The target is a NUDIX domain-containing protein from Parvibaculaceae.

Target sequence: MWARPKGQAGPNGQAGDIPRVRGLVQPLLWRVLQVGYRLKRLHAALFRPVTLGVRALVRNDEGHVLLIRHTYVPGWFMPGGGVGKDETLEAAVARELHEEAGIRALGDMNLVGAYANFLQLKSDHVLVYEVPHWEEAGPAPHLGFEIAEIGFFPPDALPEGTSPGTRLRIEEALTRRRTTVYW

Starting nanobody (VHH), numbered sequentially along the chain: EVQLVESGGRLVRTGGSLRLSCAASGFTGRPIQMGWFRQAPGKEREVVAAISVSDGDTTHASFVKGRFTISRDNAKNTVYLQMNSLKPEDTAVYYCAARQYYKSGGLLMKLYWGQGTQVTVSS

Structure prediction before any mutation:
């Protein structure tokens, strides 16, 4: 469920033995995730744990950038989400690409940068990875309809509602210039 | 162009049954997946049930398990939601949804929505 708003650790790290099921299939897991989400927000507000998130910069042969739009949150974002316990950063990138966009990463990834996101009393760091080699893996096995739209967009004509952080990170990666250490 | 038209929503008593239908048209082929969402006043839209067009696999939200059943007409892009043992908390606008994948270099996938049909369950 890393498609939820960035900056919060996703709920899938809460129960190591419970299969990861999105939306419809495991109601107890869903309820536990909802309660856990609320408790986690309270814990984060009181204790401010350090969390990590990743974003995938994927381009097609035309140089267009892969963006997603969720059913629950307005705006367009690069695929991504929180990094799980005992999960490498590149593994999290690959997992989120597959889960959110039905894309399988192939070969090496390139770190574009790490960006602090301290809004809403969070202590979060977002790492952007460029994924130059990939293939379509077919429709993501999402039964909960969490993703409303997926597409490739020209970087000079990003869709309306693309988040400001997303716009800046795309520009920085394409120009090879890092203008800030903040998201 | 792409249209999803829901029908069958009405007022029913607690314990009653209702069947919703959704006719899909304007797709360039079959959608990959179809389903039902609902939105109660003041709440977020939530998934109720979904069906995969390719293999017919179905999934139901826990809050409707055993009471609601999604099905599809194999010859048409029409999906149904059979709703039994209705409760007042099932009162909501019910939306049909369909997921389409594309092969163009731009849009890869889009989720389409119907306009909704009102279901009201009285005490």
């Amino acid at each position: 469920m890393w498609a939820r708003p960035k900056g919060q650790a996703g709920p899938n790290g809460q129960a190591g033995d419970i299969p990861r099921v999105r939306g419809l299939v495991q109601p107890l897991l869903w309820r536990v995730l909802q309660v856990g989400y609320r408790l986690k927000r309270l814990h984060a507000a009181l204790f401010r744990p350090v969390t990590l998130g990743v974003r995938a910069l994927v381009r097609n042969d035309e140089g267009h950038v892969l963006l997603i739009r969720h059913t629950y949150v307005p705006g367009w974002f690069m695929p991504g989400g929180g990094v799980g316990k005992d999960e490498t950063l590149e593994a999290a990138v690959a997992r989120e690409l597959h889960e959110e966009a039905g894309i399988r990463a192939l070969g090496d990834m390139n770190l574009v940068g790490a960006y602090a996101n301290f809004l809403q009393l969070k202590s979060d760091h977002v790492l952007v990875y460029e994924v130059p080699h990939w293939e379509e893996a077919g429709p993501a096995p999402h039964l909960g309809f969490e993703i409303a739209e997926i597409g490739f967009f020209p970087p000079d004509a990003l869709p309306e509602g693309t988040s400001p952080g997303t716009r800046l990170r795309i520009e920085e990666a394409l120009t090879r210039r890092r203008t800030t250490v903040y998201w | 162009e792409v249209q999803l038209v829901e029908s069958g929503g009405r007022l029913v008593r607690t314990g009653g049954s209702l069947r919703l239908s959704c006719a899909a048209s304007g797709f360039t082929g079959r959608p990959i997946q179809m389903g039902w969402f609902r939105q109660a006043p003041g709440k977020e839209r939530e998934v109720v049930a979904a069906i995969s067009v390719s293999d017919g696999d179905t999934t139901h939200a826990s809050f409707v398990k055993g009471r609601f059943t999604i099905s599809r007409d194999n010859a048409k892009n029409t999906v149904y939601l059979q709703m039994n043992s209705l409760k007042p908390e099932d009162t909501a606008v019910y939306y049909c949804a369909a997921r389409q994948y594309y092969k163009s270099g731009g849009l890869l996938m889009k989720l389409y929505w119907g306009q909704g049909t009102q279901v009201t369950v009285s005490s």

All structures and changes in binding described here come from computation, not from measurement.

## Step 1: L108Q

The replacement L108Q, in CDR3, decreases predicted affinity relative to the starting design. The binder's Leu108 forms a backbone-to-backbone hydrogen bond with target Ile150 and rests against both Ile150 and Phe152. The glutamine variant cannot be placed on the target with confidence, but a polar amide is plausibly a poorer partner for these hydrophobic side chains. The starting sequence remains the working design.

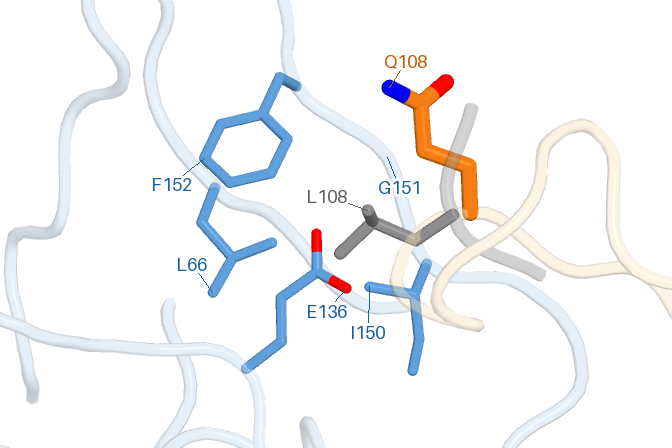
L108Q, with the old side chain in gray, the new one in orange, and target residues including Ile150 and Phe152 in blue. The close-ups each come from a single predicted structure, whose polar contacts are dashed; the text goes by what most predictions agree on, which may be fewer bonds.

## Step 2: L111Y

With L111Y, further along CDR3, the modelled interface deteriorates sharply. Leu111 lies against target Phe145 and Ala148 and pairs its backbone with that of Ala148. No reliable pose emerges for the variant, so the explanation is an inference: a rigid phenol ring may not fit the space that suits a compact, branched side chain. Leucine is retained.

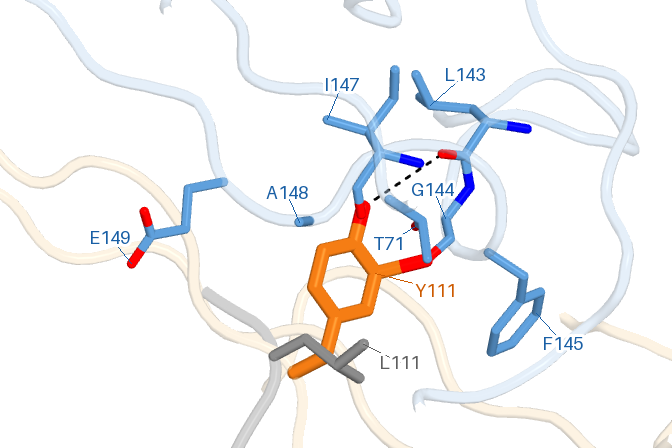
L111Y is shown with target Thr71, Phe145, Ile147 and Ala148.

## Step 3: Q33K/M109E

Combining Q33K in CDR1 with M109E in CDR3 greatly decreases predicted affinity. Gln33 hydrogen-bonds to the backbone of target His142 and touches Phe145, while the binder's Met109 lies along target residues Ile147 to Ile150 and shares a backbone hydrogen bond with Ile150. The variant's binding mode is uncertain. Glutamate would bring a negative charge close to the target's isoleucines and Glu149, but the lysine could equally be responsible. Neither is kept.

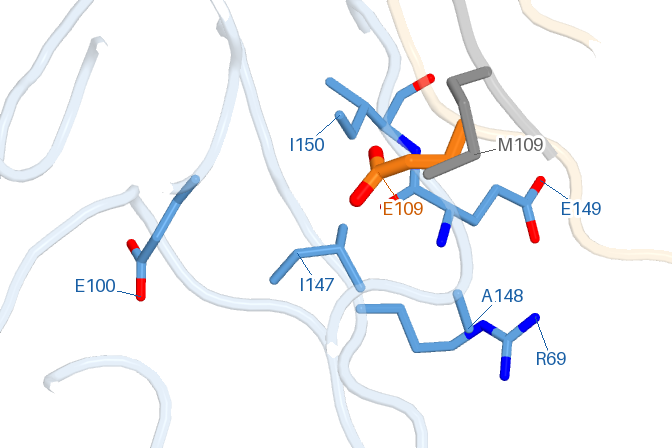
M109E, with the variant laid onto the earlier pose, beside target Arg69, Glu100 and Ile147 to Ile150.

## Step 4: R99N

Predicted affinity increases greatly with R99N in CDR3. Arg99 contacts target Phe145 and hydrogen-bonds to the backbone of Ile147, whereas Asn99 only grazes Phe145, and the binder settles into a different pose. These reduced contacts do not explain the gain. One possibility is that removing a long, charged side chain lets the rest of the loop sit more comfortably. R99N enters the working design.

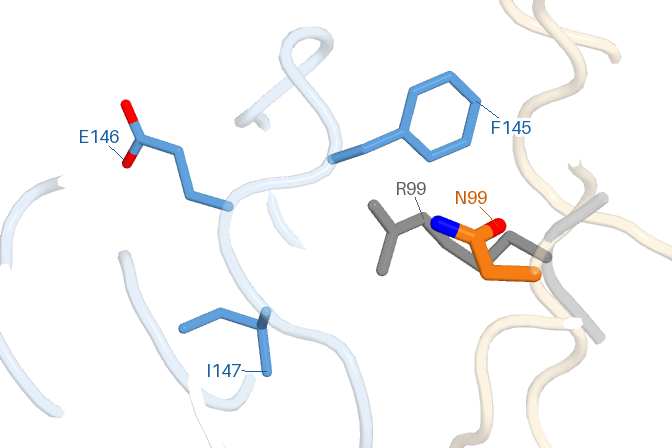
R99N is shown with target Phe145, Glu146 and Ile147.

## Step 5: L111W

Made in the new working design, L111W causes a large decrease in predicted affinity. The CDR3 leucine still contacts target Phe145 and Ala148, and its tryptophan counterpart yields no dependable model of the complex. As with tyrosine, a bulky ring may crowd this site and disturb the backbone pairing with Ala148. The replacement is discarded.

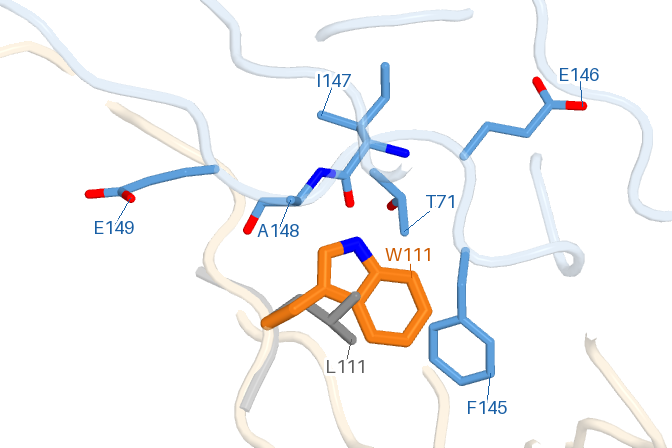
L111W, superimposed on the earlier pose, with target Thr71 and Phe145 to Glu149.

## Step 6: Q33Y

The modelled interface deteriorates markedly when CDR1 carries Q33Y. In the working design, Gln33 touches target Leu143 and Phe145 and donates a hydrogen bond to the backbone of His142. Tyr33 keeps only the Phe145 contact, and the pose moves. The large ring may fit poorly against this target loop, even with an aromatic partner available. Gln33 stays.

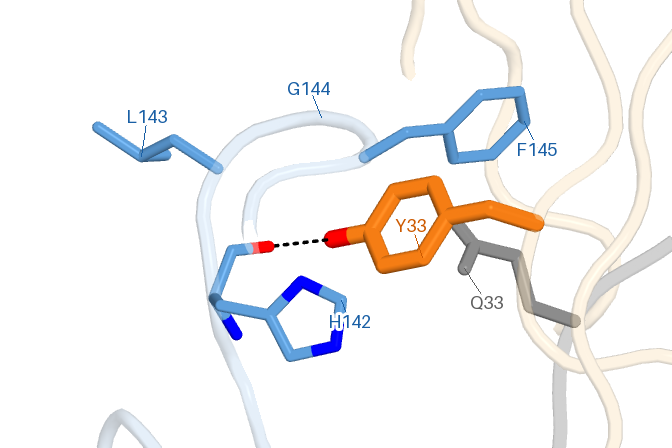
Q33Y is shown with target His142, Leu143, Gly144 and Phe145.

## Step 7: T59L

T59L, in CDR2, strongly decreases predicted affinity. Thr59 sits against target Leu143, so a more hydrophobic residue might seem suitable, yet the variant has no well-defined position on the target. Leucine is longer and lacks both the hydroxyl and the β-branch of threonine; the contacts do not show which difference matters. The working design keeps threonine.

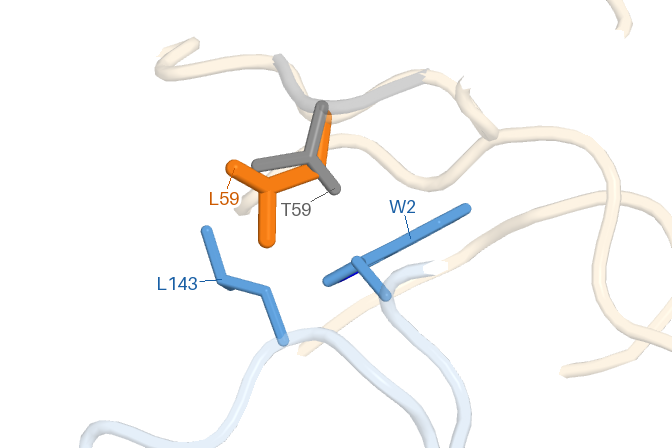
T59L, laid onto the earlier pose, with target Trp2 and Leu143.

## Step 8: Y101M/M109V

The CDR3 pair Y101M/M109V makes the modelled interface deteriorate substantially. Tyr101 rests on target Pro139, which Met101 hardly reaches. Val109 preserves the backbone bond and packing with target Ile150 but gives up methionine's contact with Ile147. As the pose changes, the binder's Thr59 and Leu107 also part from target Leu143 and Glu149, respectively. Thinner packing is a likely cause, though it cannot be assigned to one replacement, and both are dropped.

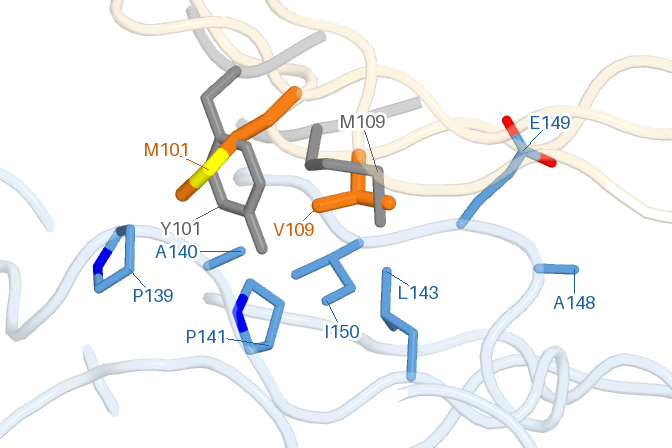
Y101M/M109V is shown with target residues including Pro139, Leu143, Glu149 and Ile150.

## Step 9: L107T

Predicted affinity is essentially unchanged by L107T in CDR3. Leu107 leans on target Glu149, while Thr107 makes only glancing contact with Glu149, Ile150 and Gly151. This suggests that a large hydrophobic side chain adds little beside the charged glutamate. With no clear gain, Leu107 remains in the working design.

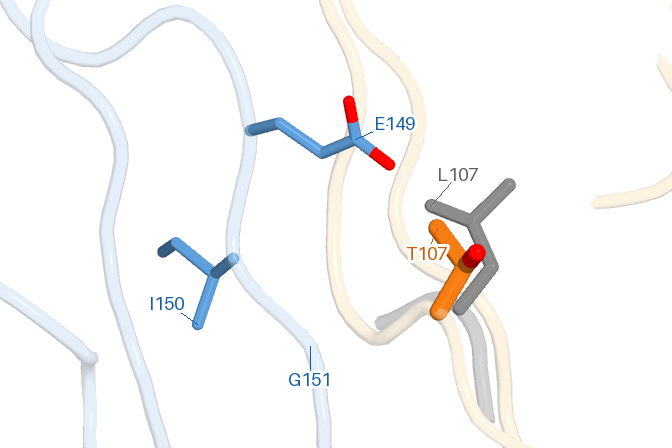
L107T, with the old binder laid onto the new pose, beside target Glu149, Ile150 and Gly151.

## Step 10: Q33I

Q33I brings a steep decrease in predicted affinity. Isoleucine has no side-chain donor to reproduce the hydrogen bond from Gln33 to the backbone of target His142, and its branched shape may sit awkwardly between CDR1 and target Leu143 and Phe145. Both explanations are tentative because the variant cannot be positioned reliably. It is not carried forward.

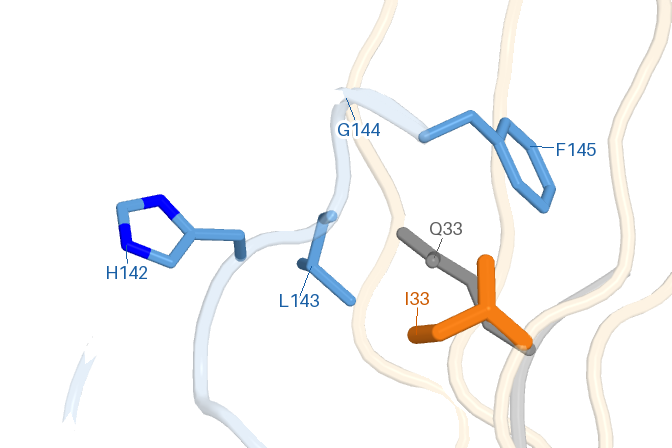
Q33I, superimposed on the earlier pose, with target His142 to Phe145.

## Step 11: K103P/M109L

With K103P/M109L, both in CDR3, the modelled interface deteriorates severely. Pro103 brushes target Glu136 just as lysine does, and Leu109 retains methionine's contacts with target Ile147 and Ile150. The pose shifts, giving the binder's Gln33 a hydrogen bond to the backbone of target Phe145 and separating Thr59 from target Leu143. These modest changes do not account for the result. Proline may restrict the loop's shape, but its effect is not isolated, and neither replacement is retained.

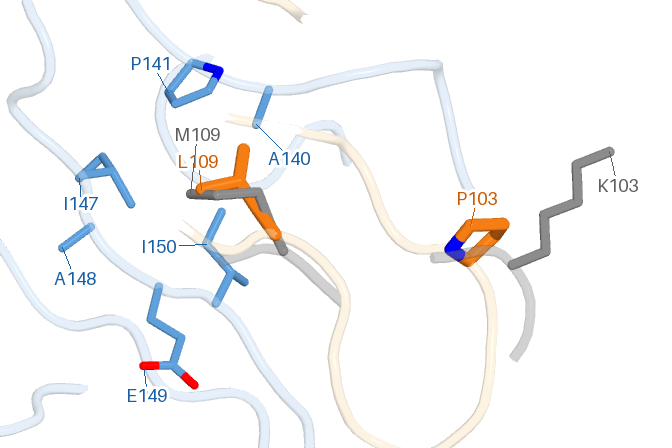
K103P/M109L is shown with target Ala140, Pro141 and Ile147 to Ile150.

## Step 12: G106N

G106N, in CDR3, increases predicted affinity. Gly106 offers only a backbone hydrogen bond to target Phe152. Asn106 keeps that bond, packs against Phe152 and adds hydrogen bonds to target Asn60, Glu62 and His64. An amide can both donate and accept hydrogen bonds, which probably suits this polar cluster. The gain comes despite loss of the contact between Thr59 and target Leu143, and G106N joins R99N in the working design.

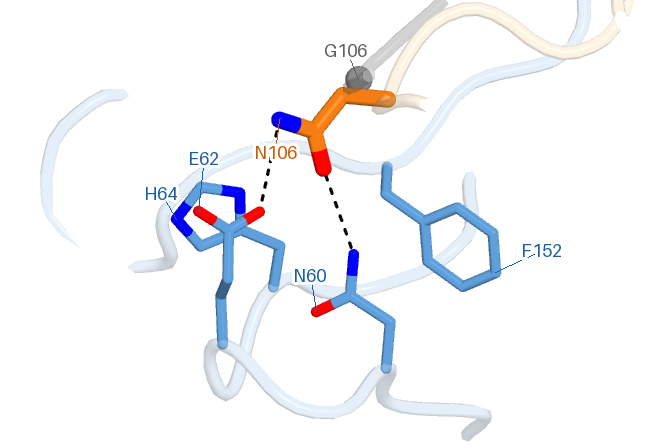
G106N is shown with target Asn60, Glu62, His64 and Phe152.

## Step 13: L111H

Introducing L111H decreases predicted affinity by a wide margin. Leucine's contacts with target Phe145 and Ala148 give way to an uncertain pose. Histidine is smaller than tyrosine or tryptophan, so bulk alone seems an incomplete explanation; this CDR3 position appears to prefer an aliphatic side chain to a flat ring bearing polar atoms. Leu111 is kept.

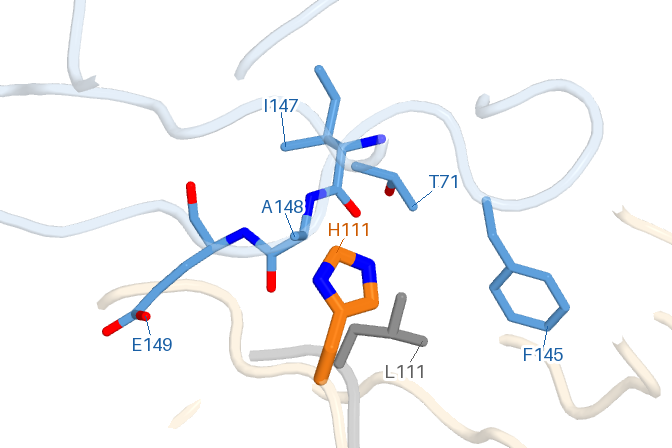
L111H, laid onto the earlier pose, with target residues including Thr71, Phe145 and Ala148.

## Step 14: Q33N/L108R

Q33N/L108R, spanning CDR1 and CDR3, leaves predicted affinity about the same. Asn33 touches target Phe145, as Gln33 now does. Arg108 preserves leucine's contacts with target Ile150 and Phe152, probably through a hydrocarbon stem longer than glutamine's, and adds a salt bridge to Glu136 and a hydrogen bond to the backbone of Ala101. In the altered pose, however, the binder's Asn106 loses its bond to target Glu62, and its Trp113 leaves target Thr71. Gains and losses may cancel, and the working design is unchanged.

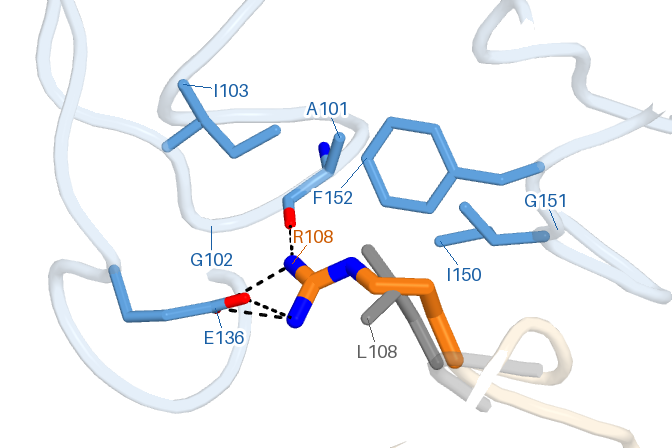
L108R is shown with target residues including Ala101, Glu136, Ile150 and Phe152.

## Step 15: L108P

After L108P, the modelled interface deteriorates drastically. Leu108 pairs its backbone with target Ile150 and contacts Phe152, whereas the proline variant has no trustworthy pose. Proline lacks a backbone amide hydrogen and restricts the chain's geometry, so it probably disrupts the pairing of CDR3 with this target strand. The replacement is set aside.

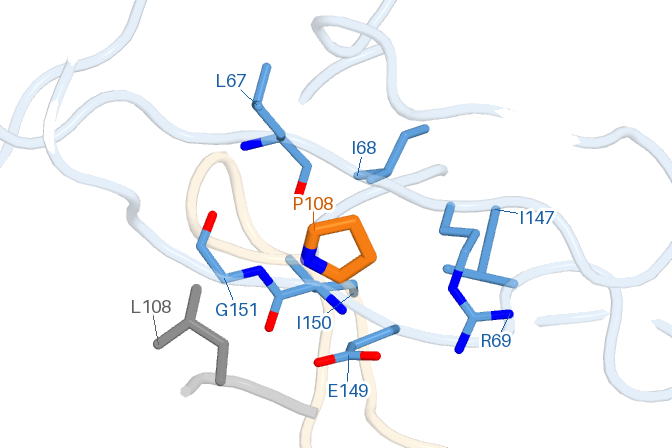
L108P, superimposed on the earlier pose, with target residues including Leu67 to Arg69 and Glu149 to Gly151.

## Step 16: S104G/M109Y

The modelled interface improves with S104G/M109Y in CDR3. Ser104 has no consistent partner, and Gly104 only skims target Glu136. Tyr109 keeps methionine's interactions with target Ile147 and Ile150, extends to Leu143, Ala148 and Glu149, and hydrogen-bonds to the backbone of Ile147. The pose adjusts so that the binder's Arg30, Val47 and Asn99 meet target Pro139, Leu24 and Phe145, respectively, while Trp113 loses target Thr71. The broad tyrosine ring is a plausible source of the gain, although glycine's flexibility may contribute. Both replacements enter the working design.

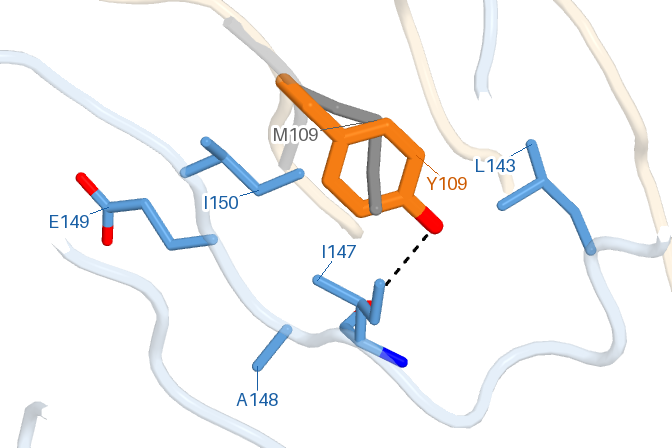
M109Y, with the old binder laid onto the new pose, beside target Leu143 and Ile147 to Ile150.

## Step 17: N106D

Predicted affinity decreases sharply with N106D. In CDR3, Asn106 hydrogen-bonds to target Asn60, Glu62 and His64, but the aspartate variant cannot be placed with any certainty. Although similar in shape, aspartate lacks the amide donor and would bring a negative charge near Glu62, either of which could undo this network. Asparagine is retained.

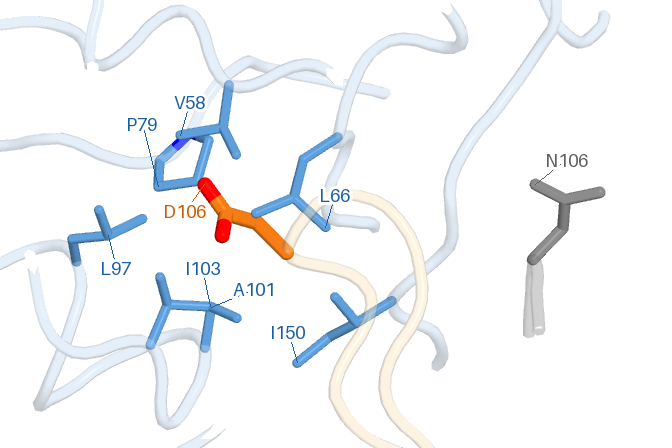
N106D, laid onto the earlier pose, with target residues including Val58, Leu66, Ile103 and Ile150.

## Step 18: Y102F

Y102F, in CDR3, has no appreciable effect on predicted affinity. Either ring makes only marginal contact with target Glu136, suggesting that the hydroxyl contributes little. The pose moves, and the binder's Arg30, Val47 and Tyr109 lose contact with target Pro139, Leu24 and Leu143, respectively, so these interactions may be dispensable. Tyr102 stays.

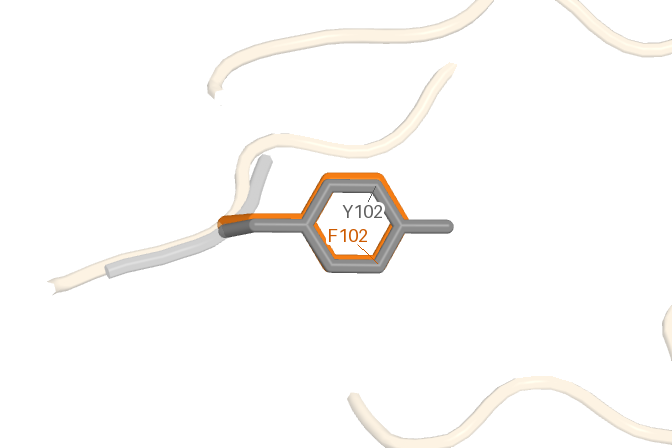
Y102F is shown with no target residue close enough to be drawn.

## Final design and target preferences

The best design overall is that of step 16, R99N/S104G/G106N/M109Y. Its interface is modelled with confidence, and its predicted affinity is far higher than that of the starting design.

Final sequence: EVQLVESGGRLVRTGGSLRLSCAASGFTGRPIQMGWFRQAPGKEREVVAAISVSDGDTTHASFVKGRFTISRDNAKNTVYLQMNSLKPEDTAVYYCAANQYYKGGNLLYKLYWGQGTQVTVSS

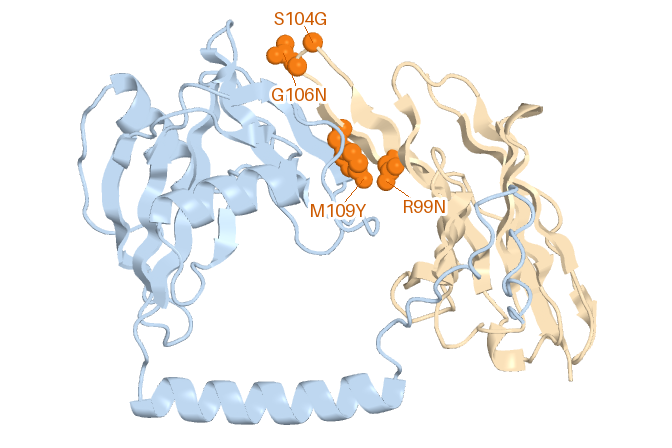
The whole final complex, with the target in pale blue, the binder in pale orange and the side chains that differ from the start as orange spheres.

The predictions favor a CDR3 that runs along the target strand from Ala148 to Phe152, held by backbone hydrogen bonds from binder positions 106, 108, 109 and 111. At 106 they favor a neutral amide facing target Asn60, Glu62 and His64. Position 108 suits a side chain with enough hydrocarbon to cover target Ile150: leucine, or arginine when tested alongside Q33N. Tyrosine at 109, introduced together with Gly104, spreads across target Leu143 and Ile147 to Ile150, while leucine at 111 fits against target Phe145 and Ala148.

Target Phe145 is the other focus, surrounded by the binder's Gln33, framework Phe37, Asn99 and Leu111. Here the models prefer asparagine to arginine at 99, and an amide to tyrosine or isoleucine at 33. Nearby, the binder's Tyr101 lies on target Gly138 and Pro139 and hydrogen-bonds to Glu136. Binder positions 102 and 107 tolerate the replacements tried. The predictions disfavor rings at 111, proline or glutamine at 108, aspartate at 106 and leucine at 59.